Biochemist: Which surface does this antibody Fv cover on its target, a type II toxin-antitoxin system RelE/ParE family toxin from Campylobacterales?

The target sequence is: MTDYVLEFHPSALKELKKLDNQIQNFVIISIEIFINSYSVEYENEMVKSSKIKKLKGKWQGFFRLRLRNYRVIYEKIDNKLVIHIVRIAHRKEVY

The starting design is: VH: QVQLVESGGGVVQPGRSLRLSCAASGFTDSNYYMHWVRQAPGKGLEWVALINVARGSQYYADSVKGRFTISRDNSKNTVYLQVNTLRAEDTALYYCARSGKGKRSPVQSLGYYWGQGTLVTVSS VL: QSVLTQPPSVSAAPGQMVTISCSGSSSNIGVLGVSWYQHLPGTAPKLLIYDNNKRPSGIPDRFSGSKSGTSVTLGITGLQTGDEADYYCGTYDYSLDALVFGGGTKLTVL

This is the structural model for those sequences.
Amino acid sequence: MTDYVLEFHPSALKELKKLDNQIQNFVIISIEIFINSYSVEYENEMVKSSKIKKLKGKWQGFFRLRLRNYRVIYEKIDNKLVIHIVRIAHRKEVY
Amino acid sequence: QVQLVESGGGVVQPGRSLRLSCAASGFTDSNYYMHWVRQAPGKGLEWVALINVARGSQYYADSVKGRFTISRDNSKNTVYLQVNTLRAEDTALYYCARSGKGKRSPVQSLGYYWGQGTLVTVSS
Amino acid sequence: QSVLTQPPSVSAAPGQMVTISCSGSSSNIGVLGVSWYQHLPGTAPKLLIYDNNKRPSGIPDRFSGSKSGTSVTLGITGLQTGDEADYYCGTYDYSLDALVFGGGTKLTVL
Repeated sequence: MTDYVLEFHPSALKELKKLDNQIQNFVIISIEIFINSYSVEYENEMVKSSKIKKLKGKWQGFFRLRLRNYRVIYEKIDNKLVIHIVRIAHRKEVY
Repeated sequence: QVQLVESGGGVVQPGRSLRLSCAASGFTDSNYYMHWVRQAPGKGLEWVALINVARGSQYYADSVKGRFTISRDNSKNTVYLQVNTLRAEDTALYYCARSGKGKRSPVQSLGYYWGQGTLVTVSS
Repeated sequence: QSVLTQPPSVSAAPGQMVTISCSGSSSNIGVLGVSWYQHLPGTAPKLLIYDNNKRPSGIPDRFSGSKSGTSVTLGITGLQTGDEADYYCGTYDYSLDALVFGGGTKLTVL
């Protein structure tokens, strides 16, 4: 039982449900693939390739996963083995 | 015993449509991924689409996006692939493939179980 | 061409050993698990190896998998004429956001 569990912040879940069905499906599947494949090595490689960005400033400790024109902001709660999704937004709206 | 059976293939003209079916039997779990994978004559395997049968979440290869639609009817334990606006390059043997038990299967083992395939020939 | 590169063919005599390579990148094999499939023409593809080196139930231990860096290798020992088939590696690529297969390797048992 070393697998990370996925959790959504209520506001991120609301953002997800506002997306068109095709985009919603794409985002859900992409998050599922990310969670099911998660390792520190996988995340680090995606940071090197800019698929993931480690955020700074007020978002210190958070990560941004790029999914086409959409961005998923998450944090890791390592002592609970949880990846907590806090935002899902179009790249123009993420700020 | 676990079994996947594809059907619905045939010979059609370019621009026409077919609906492929993948009937599943012998499985005890209800949360899994089904994939369609095709093989054109003389070519290798090509992933086409996936669906999570519990949630209905779906995703497509770029080569078929916008033309193909994957769906399911859980009351019949069947997954469908609607193949629209068919082109000559869509000629292939179409397999359905099911992930293994557990959520890790979609990326690490897309096809733990496979059907025998159904042939689609797009010919004028 | 696929982002996963396999040799087009390999051959060996019955009883011998062969390896089949599959080369990828840091966006796929380097960080993600790889599966191997056997495909005899006219039959369903068959899973031989998943997660780089794990065998599903019913696959004999003469089939093995290993990973080094961004490459994986399928090993087959004690070759039998029934092993003559096409072999594919497959995995996810996080740069393409797609599942991908290698081009396939035809194994001939002579």

Structural biologist: It covers a mostly helical face, with hydrophobic F26, I29, I33 and Y42 among charged E32, K51 and R68. Target residues have no prefix, H: and L: mark the binder's heavy and light chains, and numbering is sequential along each chain. All structures and binding effects here are computed, not measured, and may be mistaken.

Biochemist: How does the candidate H:Y33K/H:G56N/L:Y92W fare?

Structural biologist: Initially, H:Y33 hydrogen-bonds to E32, H:G56 grazes N25 and L:Y92 rests against I33. The candidate is predicted to bind far worse. It has no reliable pose, so contacts cannot show which edit is responsible.

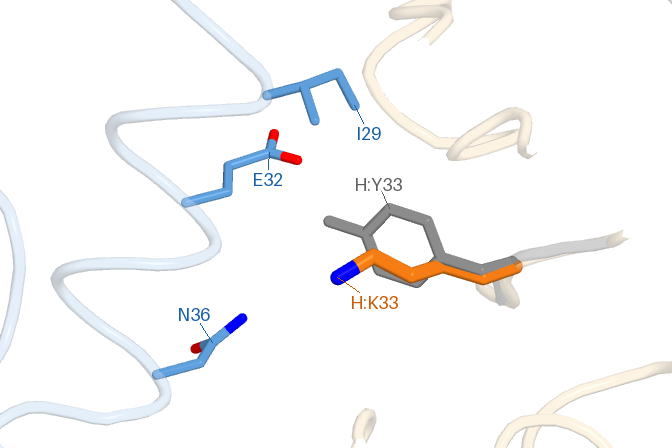
H:Y33K is overlaid on the starting pose, with the old side chain gray, the new one orange and target residues I29, E32 and N36 blue. Throughout, dashed lines are the polar contacts of just the one model drawn; the text follows the consensus of the predictions, so the two can differ.

Biochemist: What about H:R55Y/H:G56F, in CDR-H2?

Structural biologist: H:R55 forms a salt bridge with E32, while H:G56 sits by N25. Predicted affinity is much lower, and no clear pose emerges. Losing the charge pair or crowding the loop with two rings could explain it.

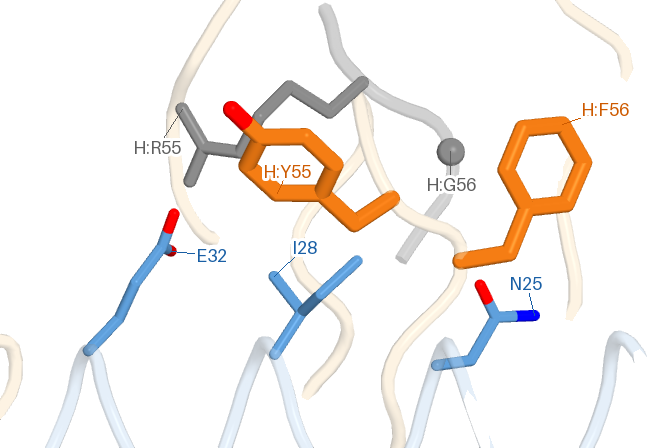
H:R55Y/H:G56F is shown with N25, I28 and E32.

Biochemist: And L:S26K/L:Y92F?

Structural biologist: L:S26 skims E45, and L:Y92 contacts I33. Predicted binding is essentially unchanged, so the starting design remains the current lead. The lysine lies against E45 and the phenylalanine keeps the I33 contact, suggesting that the hydroxyl is dispensable.

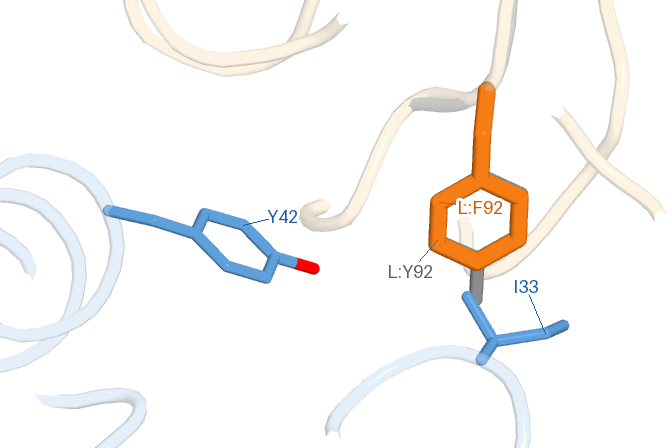
L:Y92F is shown with I33 and Y42.

Biochemist: What does H:A54D/L:D97E do?

Structural biologist: H:A54 has no lasting contact, and L:D97 pairs with K51. Predicted affinity is about the same, and neither edit is kept. H:D54 stays free, while the longer glutamate meets F26 and bridges both K51 and R68, so either acid seems acceptable there.

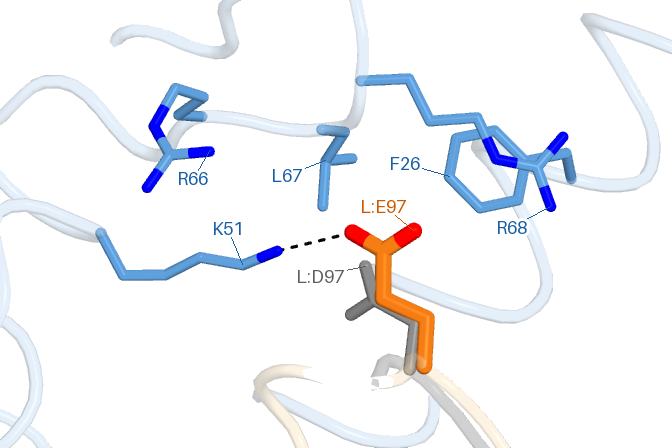
L:D97E is shown with F26, K51, R66, L67 and R68.

Biochemist: How about H:S57N/H:R104K?

Structural biologist: H:S57 lies against I29, and H:R104 in CDR-H3 just brushes N36. This is a far better predicted binder and becomes the current lead. H:N57 keeps I29 and hydrogen-bonds to N25, while H:K104 forms a salt bridge with D3 and a backbone hydrogen bond to N36. H:Y59 gains a bond to S30, though H:Q58 leaves N25. The added polar contacts probably help, but neither edit can be credited alone.

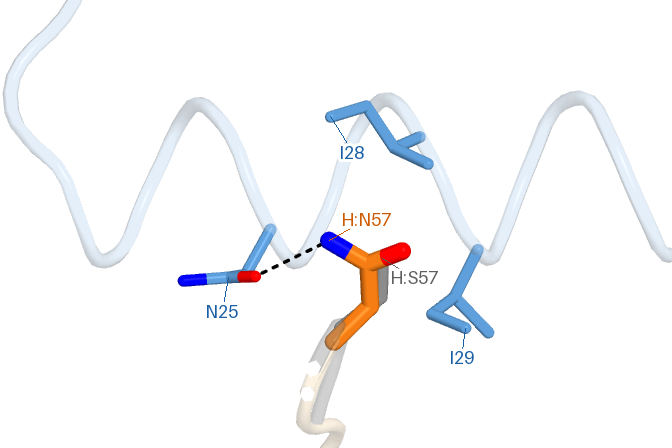
H:S57N is shown with N25, I28 and I29.

Biochemist: What happens with H:S105T/H:V107I?

Structural biologist: These CDR-H3 residues touch N36 and I33, respectively. The predicted effect is strongly negative. Isoleucine still meets I33, but threonine loses N36, H:K104 loses its backbone bond and H:P106 leaves I33. The added bulk may unseat the loop.

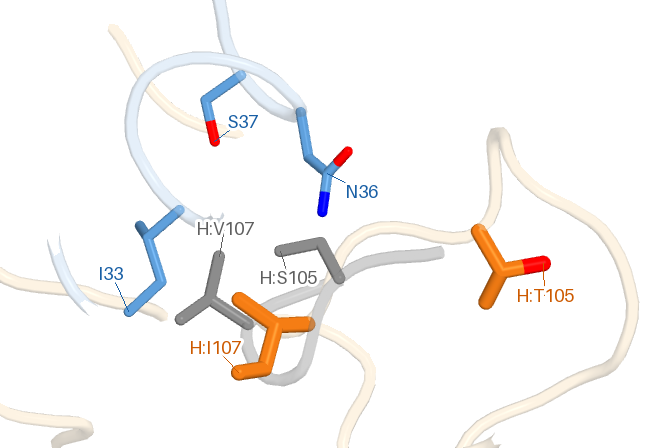
H:S105T/H:V107I is shown with I33, N36 and S37.

Biochemist: And L:Y92F/L:D97G, in CDR-L3?

Structural biologist: L:Y92 contacts I33, while L:D97 touches F26 and pairs with K51. The candidate is a poorer predicted binder. Phenylalanine meets F26 and I33, but glycine gives up the salt bridge, the pose shifts and H:N57 loses N25 and I29. Since L:Y92F is tolerated earlier, I suspect the missing acid.

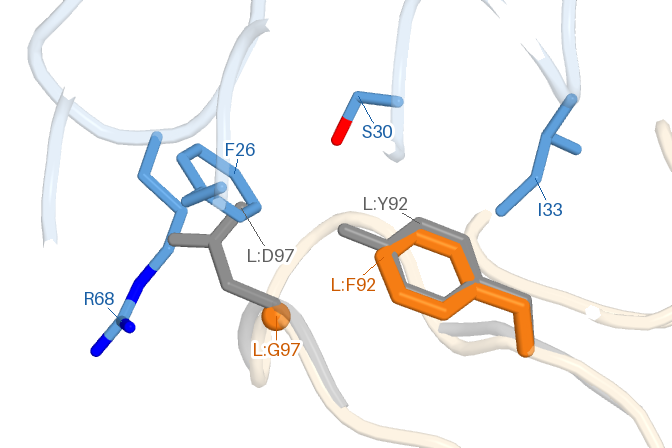
L:Y92F/L:D97G is shown with F26, S30, I33 and R68, the old binder overlaid on the new pose.

Biochemist: What of H:Y59F/L:L32Y/L:Y94E?

Structural biologist: H:Y59 contacts F26 and I29 and bonds to S30, and L:L32 touches Y42. L:Y94 nestles against Y42, M46 and K51, with hydrogen bonds to S49, the E45 backbone and, through its own backbone, K51. By the model, binding is much less likely, and the pose is uncertain. Putting a charge in place of that well-packed ring is one plausible cause.

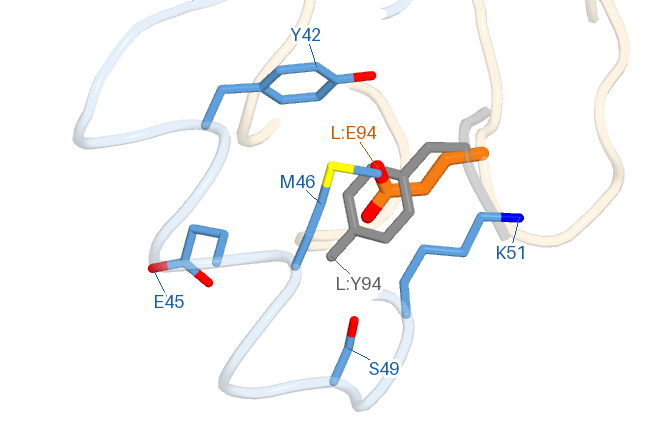
L:Y94E is overlaid on the earlier pose with Y42, E45, M46, S49 and K51.

Biochemist: How does H:Y33R/H:L50I/L:Y94R compare?

Structural biologist: H:Y33 bonds to E32, H:L50 touches I29 and L:Y94 holds that same network. Predicted affinity is far lower, with no dependable pose. Arginine may be a poor substitute for either ring, though the three effects cannot be separated.

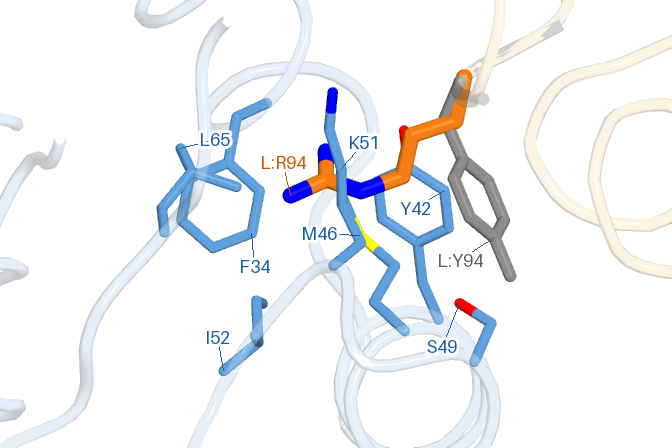
L:Y94R is overlaid on the earlier pose with F34, Y42, M46, S49, K51, I52 and L65.

Biochemist: And H:Y33R/H:Y59L/L:Y92I?

Structural biologist: H:Y33 engages E32, H:Y59 covers F26, I29 and S30, and L:Y92 meets I33. This candidate is predicted to bind much worse. In a shifted pose, arginine touches I29 and bonds to N36 instead of E32, leucine moves toward Q22 and N25, and isoleucine trades I33 for F26 and S30. The rings may help position the binder along the helix.

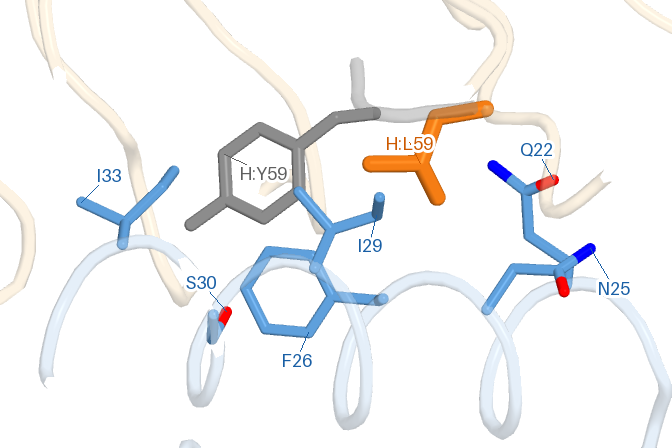
H:Y59L is shown with Q22, N25, F26, I29, S30 and I33.

Biochemist: What about H:R55L/L:V31Y?

Structural biologist: H:R55 pairs with E32, and L:V31 lies against Y42 and E45. The result is a far poorer predicted binder that cannot be placed reliably. Leucine cannot form the salt bridge, a likely cost, although the bulkier tyrosine may contribute.

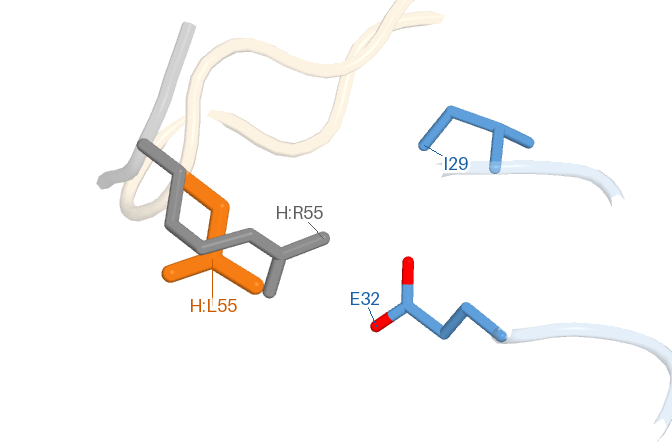
H:R55L is overlaid on the earlier pose with I29 and E32.

Biochemist: What does H:V107I/L:Y94W do?

Structural biologist: H:V107 touches I33, and L:Y94 spans Y42, E45, M46, S49 and K51. Predicted affinity is higher, making this the current lead. Isoleucine stays on I33. Tryptophan gives up Y42 and the bonds to E45 and S49, keeps M46 and K51, and adds S30, I33 and F34. Its broader ring plausibly suits this hydrophobic patch, though the edits are not isolated.

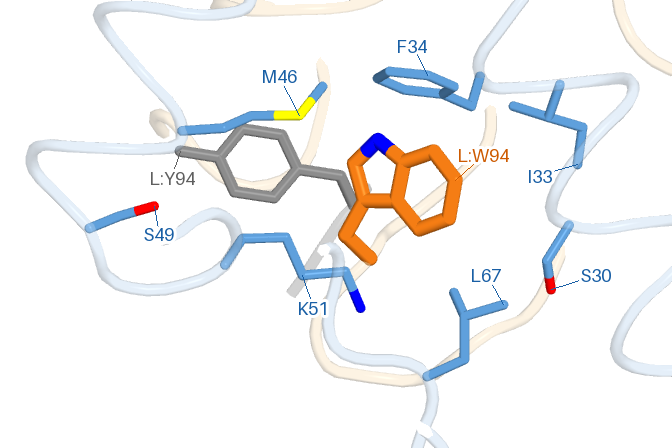
L:Y94W is shown with S30, I33, F34, M46, S49, K51 and L67.

Biochemist: And H:Y59F/L:L32T/L:D97Q?

Structural biologist: H:Y59 now touches F26 and bonds to R68, L:L32 grazes I33, S37 and Y42, and L:D97 meets F26 and bridges K51 and R68. The predicted effect is sharply negative. Phenylalanine contacts F26 and I29 without the R68 bond, threonine disengages, and glutamine bonds to S30 but forms no salt bridges. Weaker pairing with the basic patch may be the reason.

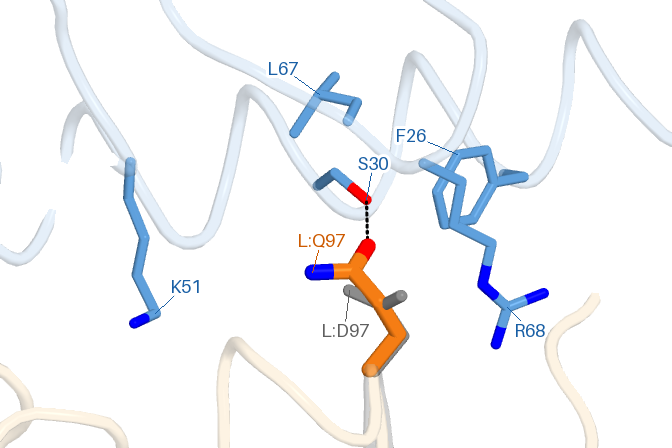
L:D97Q is shown with F26, S30, K51, L67 and R68.

Biochemist: How about H:Y33F/H:I107V/L:G30D?

Structural biologist: H:Y33 bonds to E32, H:I107 contacts I33 and L:G30 skims Y42. The model makes this candidate far less likely to bind and settles on no pose. Phenylalanine lacks the hydroxyl for E32, but the other edits could matter too.

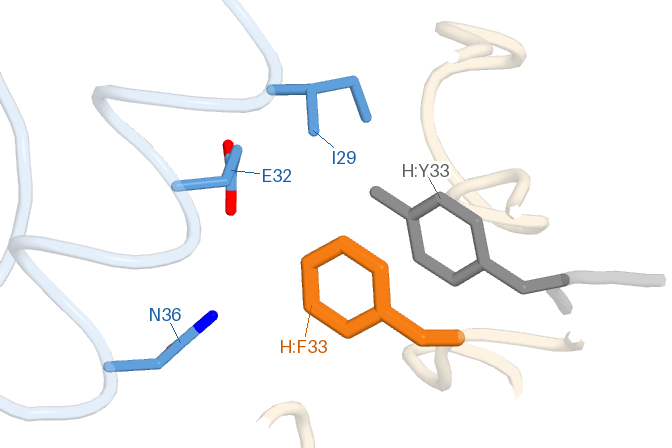
H:Y33F is shown with I29, E32 and N36.

Biochemist: What happens with H:N31D/H:A54D/H:Q108L?

Structural biologist: None of the three old residues touches the target consistently. The candidate is predicted to bind better and becomes the current lead. Both aspartates stay free, while H:L108 settles against I33 and N36. Hydrogen bonds appear from the L:G33 backbone to S37 and from L:N52 to Y42, although some packing goes, including L:W94 on M46. Leucine's hydrophobic cover of I33 is a likely contributor, but the added charges may also help.

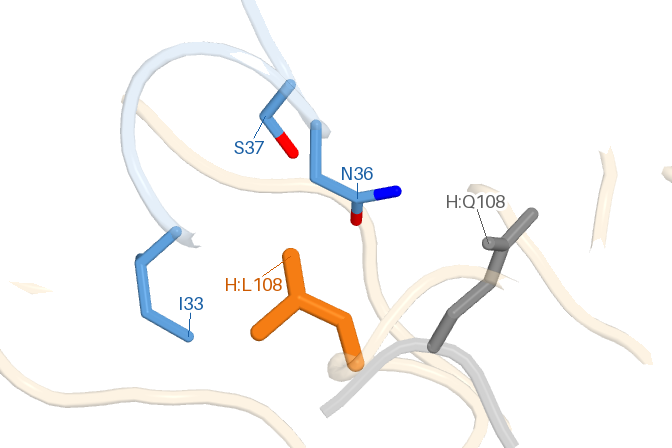
H:Q108L is shown with I33, N36 and S37.

Biochemist: And H:Y33I/L:N52M?

Structural biologist: H:Y33 rests on I29 and bonds to E32, while L:N52 in CDR-L2 bonds to Y42. Predicted affinity is much lower. The pose moves and neither replacement holds a contact, probably because these nonpolar side chains cannot reproduce the hydrogen bonds.

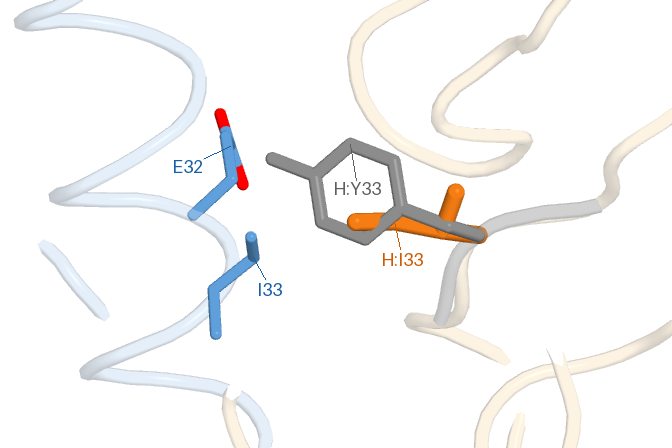
H:Y33I is shown with E32 and I33, the old binder overlaid on the new pose.

Biochemist: What of H:Y33V/L:N52I/L:D97N?

Structural biologist: H:Y33 and L:N52 make those same bonds, and L:D97 touches F26 and pairs with R68. This is a much poorer predicted binder, without a trustworthy pose. Removing both hydrogen bonds and the charge together may explain it.

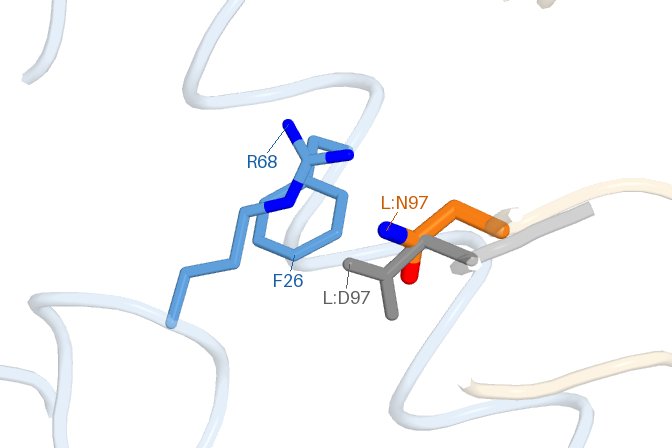
L:D97N is shown with F26 and R68.

Biochemist: How does H:L108F/L:D97L fare?

Structural biologist: H:L108 covers I33 and N36, and L:D97 engages F26 and R68. It is predicted to bind far worse. Phenylalanine only brushes S37, L:L97 keeps both neighbors without the salt bridge, and light-chain bonds to S37 and Y42 disappear. An ill-fitting ring and the lost charge are both plausible causes.

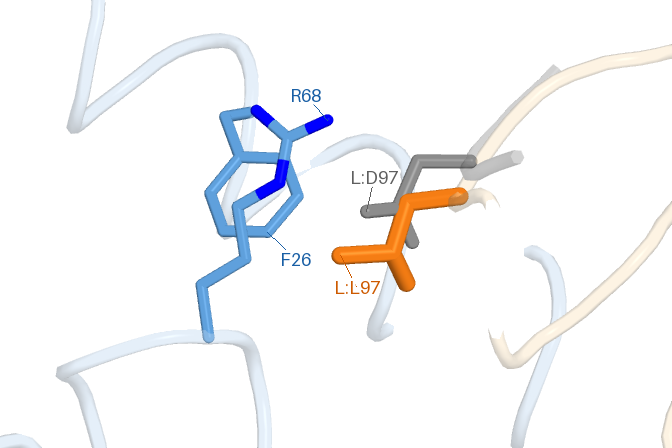
L:D97L is shown with F26 and R68.

Biochemist: Which design is best overall?

Structural biologist: The one carrying H:N31D/H:A54D/H:S57N/H:R104K/H:V107I/H:Q108L/L:Y94W. It is a far better predicted binder than the start, with a confidently modelled interface.

Its sequence is: VH: QVQLVESGGGVVQPGRSLRLSCAASGFTDSDYYMHWVRQAPGKGLEWVALINVDRGNQYYADSVKGRFTISRDNSKNTVYLQVNTLRAEDTALYYCARSGKGKKSPILSLGYYWGQGTLVTVSS VL: QSVLTQPPSVSAAPGQMVTISCSGSSSNIGVLGVSWYQHLPGTAPKLLIYDNNKRPSGIPDRFSGSKSGTSVTLGITGLQTGDEADYYCGTYDWSLDALVFGGGTKLTVL

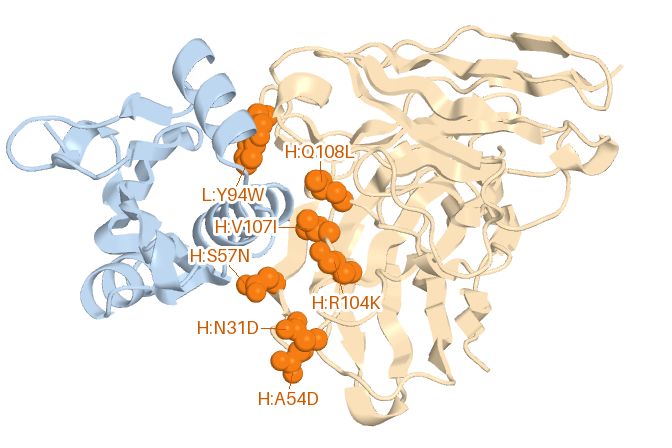
The whole final complex shows the target in pale blue and the binder in pale orange, with side chains that differ from the start as orange spheres.

Biochemist: So what does this target want from a binder?

Structural biologist: The predictions favor hydrophobic cover around I33, from aliphatic H:I107 and H:L108, an aromatic ring at L:92 and the broad L:W94, which also reaches F34. H:L50 and H:Y59 extend that cover over I29, and H:Y59 over F26.

Around this core, they favor matched polar partners: the H:Y33 hydroxyl and positive H:R55 for E32, the H:N57 amide for N25, L:N52 for Y42, and an acid at L:97 for R68 or K51.

They argue against replacing H:Y33, H:R55 or H:Y59, neutralizing L:D97, or putting a charge at L:94. Every candidate combines edits, so each of these preferences remains an inference.